Side-chain replacements in a nanobody directed at Helicobacter pylori uS15

The target was the small ribosomal subunit protein uS15 of Helicobacter pylori, with the sequence: MALNLEKKQEIIKAFATKENDTGSCEVQVALLNERIKLLTEHLKANPKDHSSRLGLLKLVAQRRNLLKYIKRTNHARYVVLIEKLGIKDR

The starting binder was a nanobody (VHH) of 119 residues, with the sequence: EVQLVESGGGVVQPGGSLRLSCAASGFTLSDYMMYWYRQAAGIERELIASIFRDIRAYYVDSVKGRFTISRDNSENTMYLQMNSLRAEDTGLYYCAADGDKKSLRPDYWGQGTLVTVSS

The site was largely helical. It took in target residues K13 to F15 and the loop residues just after them, E26, N33, E34 and K37, and much of the stretch from N74 to L85, so that nonpolar side chains such as F15, V79, V80 and L81 lay among charged ones. Residues are numbered sequentially along each chain, not by an antibody convention. All structures and binding outcomes were computed, and none was measured. Each candidate carried one replacement in the binder, made on the best design so far.

M33I in CDR1 of the binder, when compared with the starting design, produced tighter predicted binding. Methionine had rested against target V80 and E83, whereas the shorter, branched isoleucine made no lasting contact. Elsewhere, binder L47, F52 and Y58 gained contacts with target R77, V80 and A76, respectively, although the backbone of binder S103 lost its hydrogen bond to target K84. The benefit may therefore have come from the way the neighbouring residues settled. M33I was carried forward.

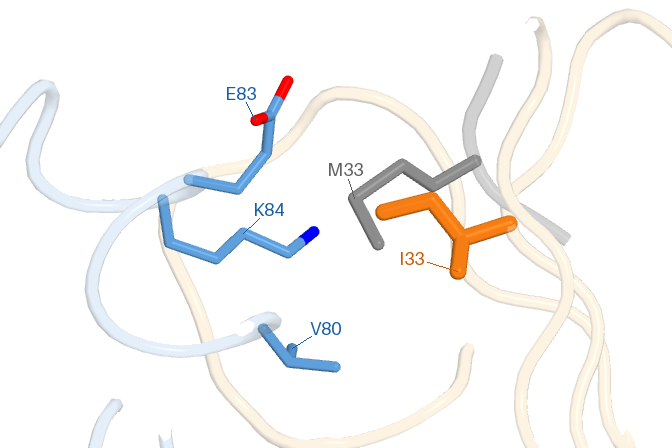
M33I is shown with the old side chain in gray, the new one in orange, and target V80, E83 and K84 in blue. Only one of the repeated predictions is pictured each time, with dashes for its possible hydrogen bonds; a bond that most other predictions lack is treated as absent in the text.

With D98E in CDR3, predicted binding weakened sharply. The aspartate had formed a salt bridge with target K84, and with glutamate the binder could not be placed reliably. Since the charge was unchanged, the extra methylene group was presumably hard to accommodate. D98 was retained.

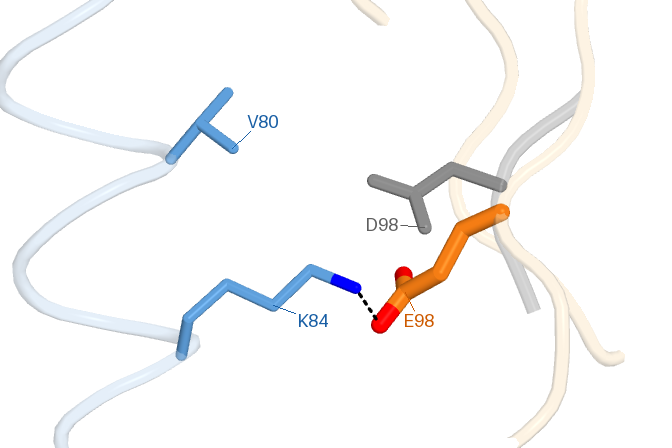
D98E is shown with target V80 and K84.

When K102Y in CDR3 was assessed, the binder was predicted to outperform the best design so far. The lysine had only grazed target A14, F15 and K84. Tyrosine packed against target F15, E34, K84 and L85 and formed hydrogen bonds to N33 and E34. Its ring and hydroxyl seemed well suited to a nonpolar patch with a polar rim, and the gain came even though binder K101 now lay near the like charge of target K84. K102Y was kept alongside M33I.

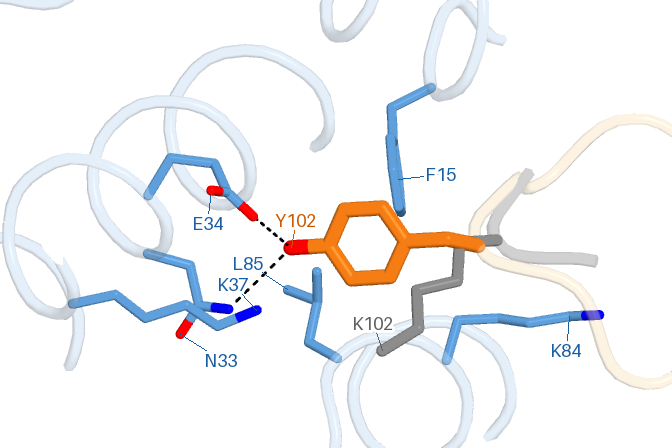
K102Y is shown with target F15, N33, E34, K37, K84 and L85.

The complex between the target and the R105G variant was predicted to be far weaker than that of the best design so far. This CDR3 arginine had made only glancing contact with target K13, A14 and A16, yet the glycine variant gave no dependable binding geometry. The contacts did not explain so large a loss, though glycine may have made the loop too flexible.

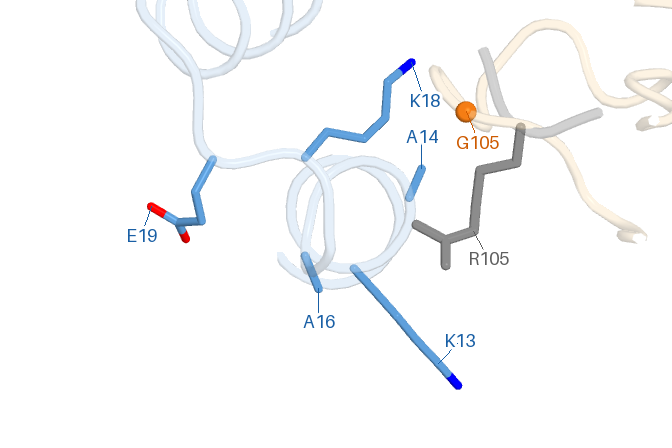
R105G is shown with target K13, A14, A16, K18 and E19.

Y58R in CDR2, when compared with the best design so far, produced much looser predicted binding. Arginine lay against target H75, A76 and V79, just as tyrosine had. Binder Y102 stopped packing against target E34, and binder K101 moved away from target K84. These changes hardly accounted for the result, but a flexible, charged chain may have covered this surface less well than a flat ring.

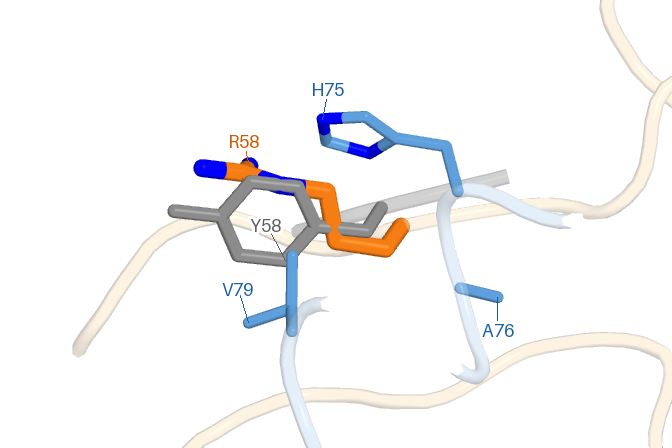
Y58R is shown with target H75, A76 and V79.

With Y102G, modelled binding weakened greatly. The replacement removed both the ring that had covered target F15 and L85 and the hydroxyl that had reached N33 and E34, and the position of the binder became uncertain. Together with the earlier gain over lysine, this suggested that the tyrosine side chain anchored CDR3.

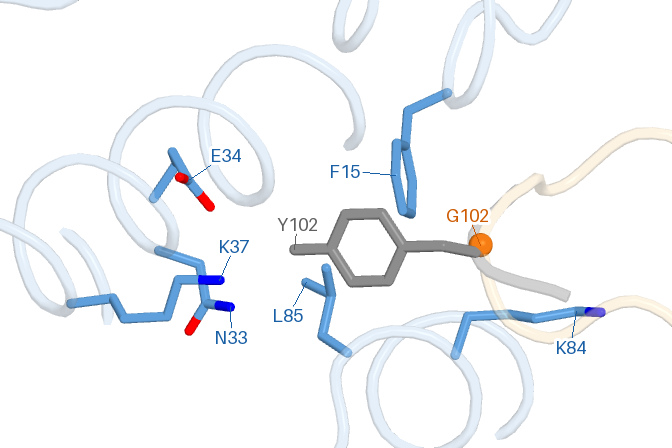
Y102G is shown with target F15, N33, E34, K37, K84 and L85.

On assessment of R105W, the binder was predicted to fall far short of the best design so far. Arginine had merely brushed target K13, A14 and A16, but tryptophan, like glycine, left no trustworthy model of the complex. Bulk alone was evidently no substitute. The charge of arginine or its influence on loop shape may have mattered, although the contacts could not show this.

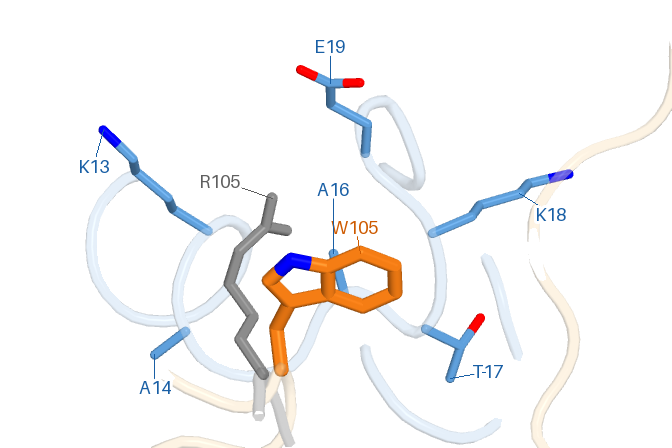
R105W is shown with target K13, A14 and A16 to E19.

The D98P variant was computed to bind the target much less tightly than the best design so far. Proline could not supply the salt bridge to target K84, and no reliable arrangement of the chains emerged. Because proline also restricts the backbone and lacks an amide hydrogen, distortion of CDR3 may have added to the loss of charge.

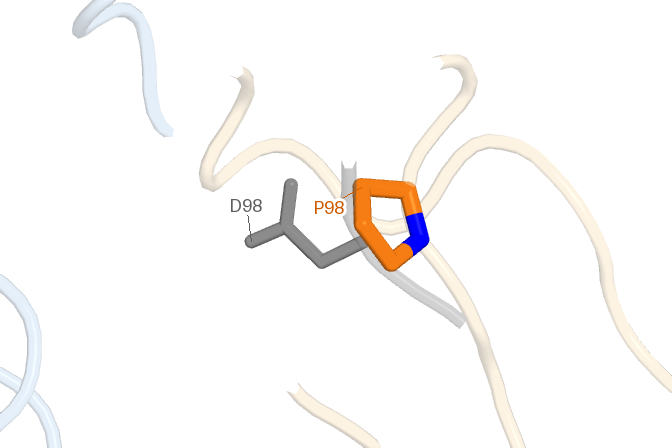
D98P is shown with the old binder laid onto the new pose, and no target residue near enough to be drawn.

F52L in CDR2, when compared with the best design so far, produced tighter predicted binding. Phenylalanine had packed against target V79, V80 and E83, while leucine only skimmed the valines. However, binder I33 now reached target V80, and binder S50 formed a hydrogen bond to the backbone of target A76. The smaller side chain plausibly let its neighbours approach the helix, outweighing the contacts it gave up. F52L joined M33I and K102Y in the best design so far.

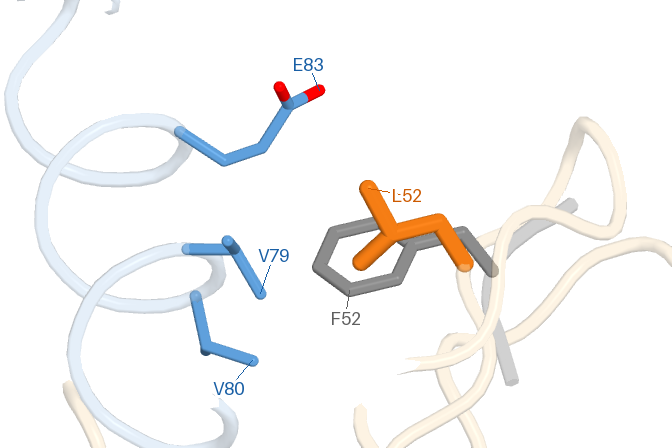
F52L is shown with target V79, V80 and E83.

With D100G in CDR3, predicted binding held about steady. The aspartate had no persistent target contact, and glycine only just reached target K84. Binder I33 lost its packing on target V80 and binder G99 its backbone hydrogen bond to K84, but binder K101 also drew away from that lysine's like charge. These effects may have roughly cancelled, and the replacement was not adopted.

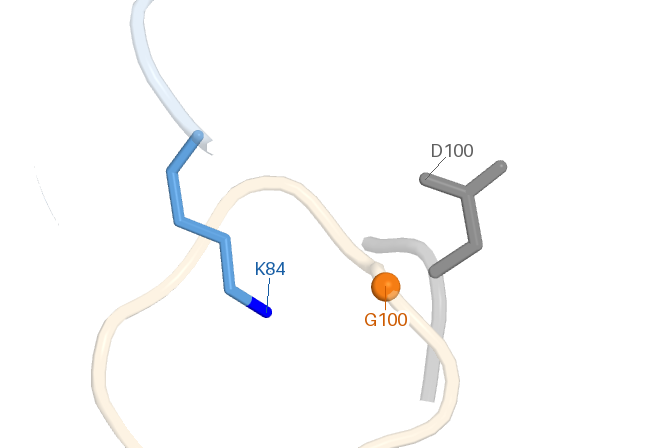
D100G is shown with target K84.

When L104I in CDR3 was assessed, the binder was predicted to underperform the best design so far. Leucine had made a backbone-to-backbone hydrogen bond with target A14 while nestling among F15, E26, R77, V80 and L81. Isoleucine kept that bond and much of the packing, but exchanged R77 and V80 for K84. Binder E44 also parted from target K18, and binder Y102 lost its hydrogen bond to target E34. As the two side chains are isomers, branching nearer the backbone appeared to be the poorer fit.

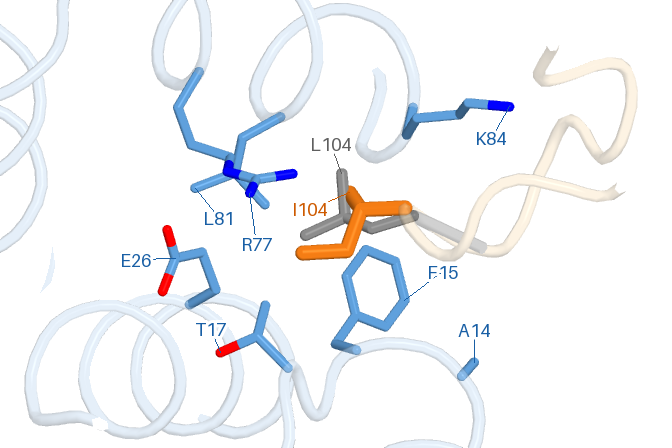
L104I is shown with target A14, F15, E26, R77, L81 and K84.

The complex with the L104E variant was predicted to be much less tight than that of the best design so far. The binder could no longer be positioned with confidence. A carboxylate in the place of leucine would have faced the nonpolar target residues F15, V80 and L81 and the like charge of E26, which probably made it costly to bury.

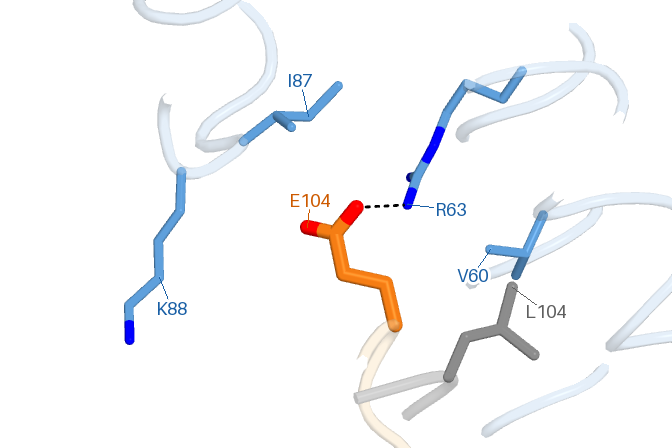
L104E is shown with the old binder laid onto the new pose, beside target V60, R63, I87 and K88.

S50F in CDR2, set against the best design so far, produced far looser computed binding. The serine had been hydrogen bonded to the backbone of target A76, and the phenylalanine variant had no well-defined placement. Its ring offered no hydroxyl and was probably too large for so close an approach to the helix.

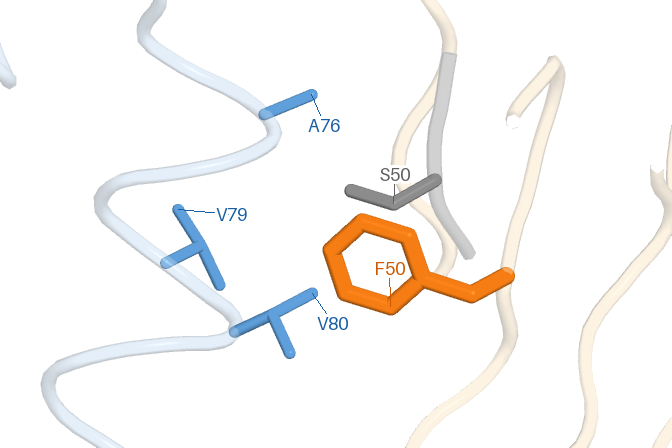
S50F is shown with target A76, V79 and V80.

With L104M, predicted binding weakened. Methionine preserved the backbone bond with target A14 and the packing on F15, R77, V80 and L81, but lost E26, while binder R105 gained a hydrogen bond to the backbone of target K13. Such similar contacts explained the decline only in part. The flexible, unbranched chain may have filled the space less snugly than leucine.

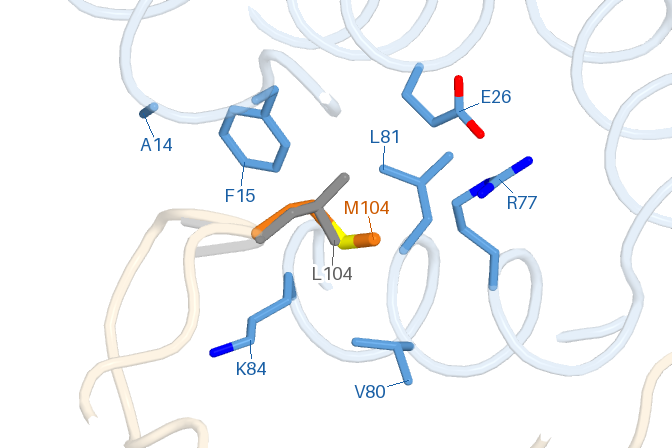
L104M is shown with target A14, F15, E26, R77, V80 and L81.

On assessment of D98I, the binder was predicted to do worse than the best design so far. The salt bridge to target K84 gave way to a faint contact. Binder S103 lost its backbone hydrogen bond to that lysine, binder K101 no longer lay close to it, and binder E44 left target K18. The penalty was smaller than with glutamate or proline, suggesting that those residues had disturbed more than the salt bridge alone.

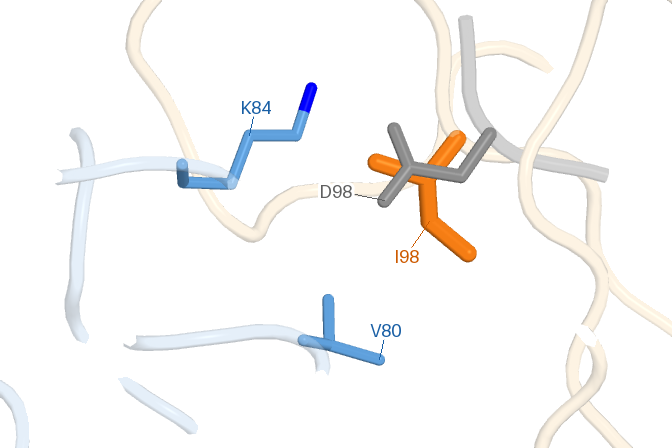
D98I is shown with target V80 and K84.

The K101Q variant, altered in CDR3, was predicted to bind far less tightly than the best design so far. The lysine had formed a backbone hydrogen bond to target K84 despite the nearness of their positive charges. Glutamine removed that apparent repulsion but kept only marginal contact with K84, and binder L104 lost its packing on target V80. The lysine may have supported a loop conformation worth more than its electrostatic cost.

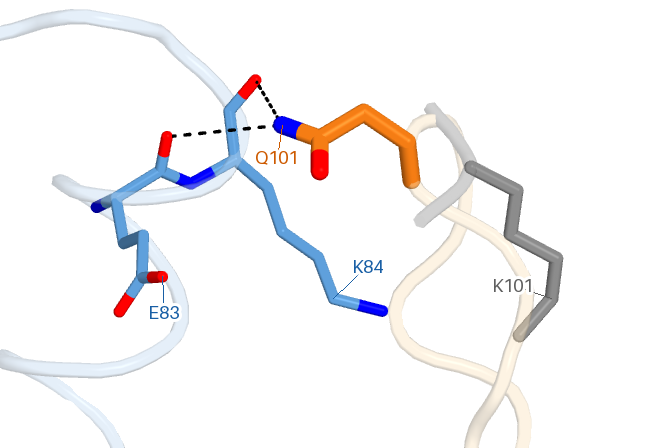
K101Q is shown with target E83 and K84.

L104P, when compared with the best design so far, produced much looser predicted binding. No convincing bound arrangement was found. Proline cannot donate a backbone hydrogen bond and constrains the chain, so it probably disrupted the pairing with target A14, besides lacking the reach of leucine toward target F15, V80 and L81.

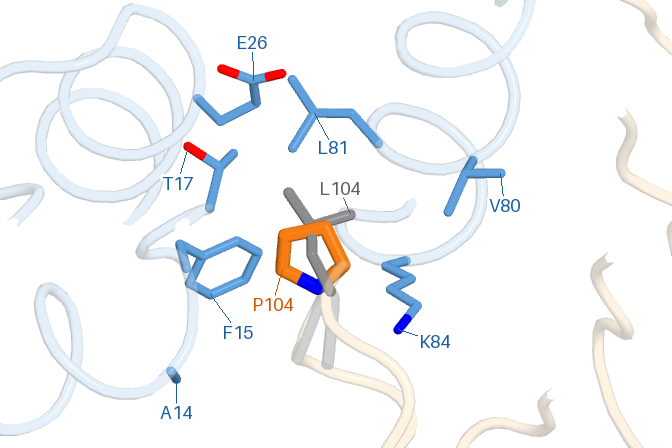
L104P is shown with target A14, F15, E26, V80, L81 and K84.

The best design overall was M33I+F52L+K102Y. Its predicted binding ranked far above that of the starting design, and its interface was modelled with moderate confidence. Its sequence was: EVQLVESGGGVVQPGGSLRLSCAASGFTLSDYIMYWYRQAAGIERELIASILRDIRAYYVDSVKGRFTISRDNSENTMYLQMNSLRAEDTGLYYCAADGDKYSLRPDYWGQGTLVTVSS

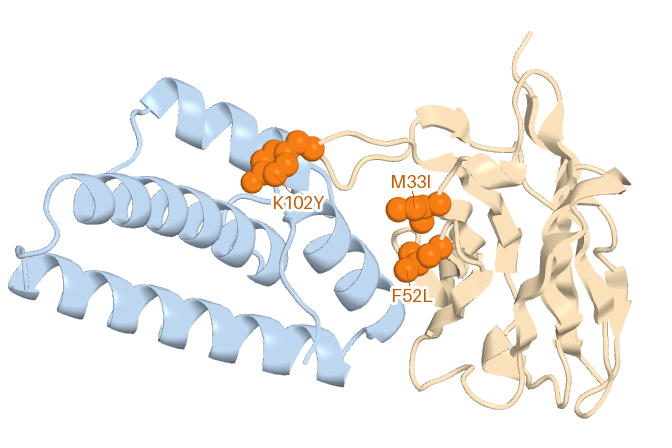
The whole final complex is shown with the target in pale blue, the binder in pale orange, and the side chains that differ from the start as orange spheres.

Taken together, the predictions favored a binder whose CDR3 gripped the region around target F15 and K84. Binder position 102 was best served by tyrosine, which in the final model packed against target F15 and L85 and hydrogen bonded to E34. Position 104 called for leucine, with its backbone paired to target A14, and even isoleucine and methionine fell short. Position 98 called for aspartate, whose salt bridge to target K84 was accompanied by backbone hydrogen bonds from binder G99, K101 and S103. Binder K101 and R105 were best left in place despite their unpromising contacts, whereas D100 tolerated glycine.

Along the target helix bearing A76, V79 and V80, the predictions favored compact side chains, namely isoleucine at binder position 33, serine at 50 and leucine at 52, together with tyrosine at 58. Binder Y35, E44, L47 and V60 added packing across the site, and binder R53 formed a salt bridge with target E83, but these positions were not varied. The choices most strongly disfavored were a bulky ring at 50, arginine at 58, glutamate or proline at 98 or 104, glutamine at 101, glycine at 102, and glycine or tryptophan at 105.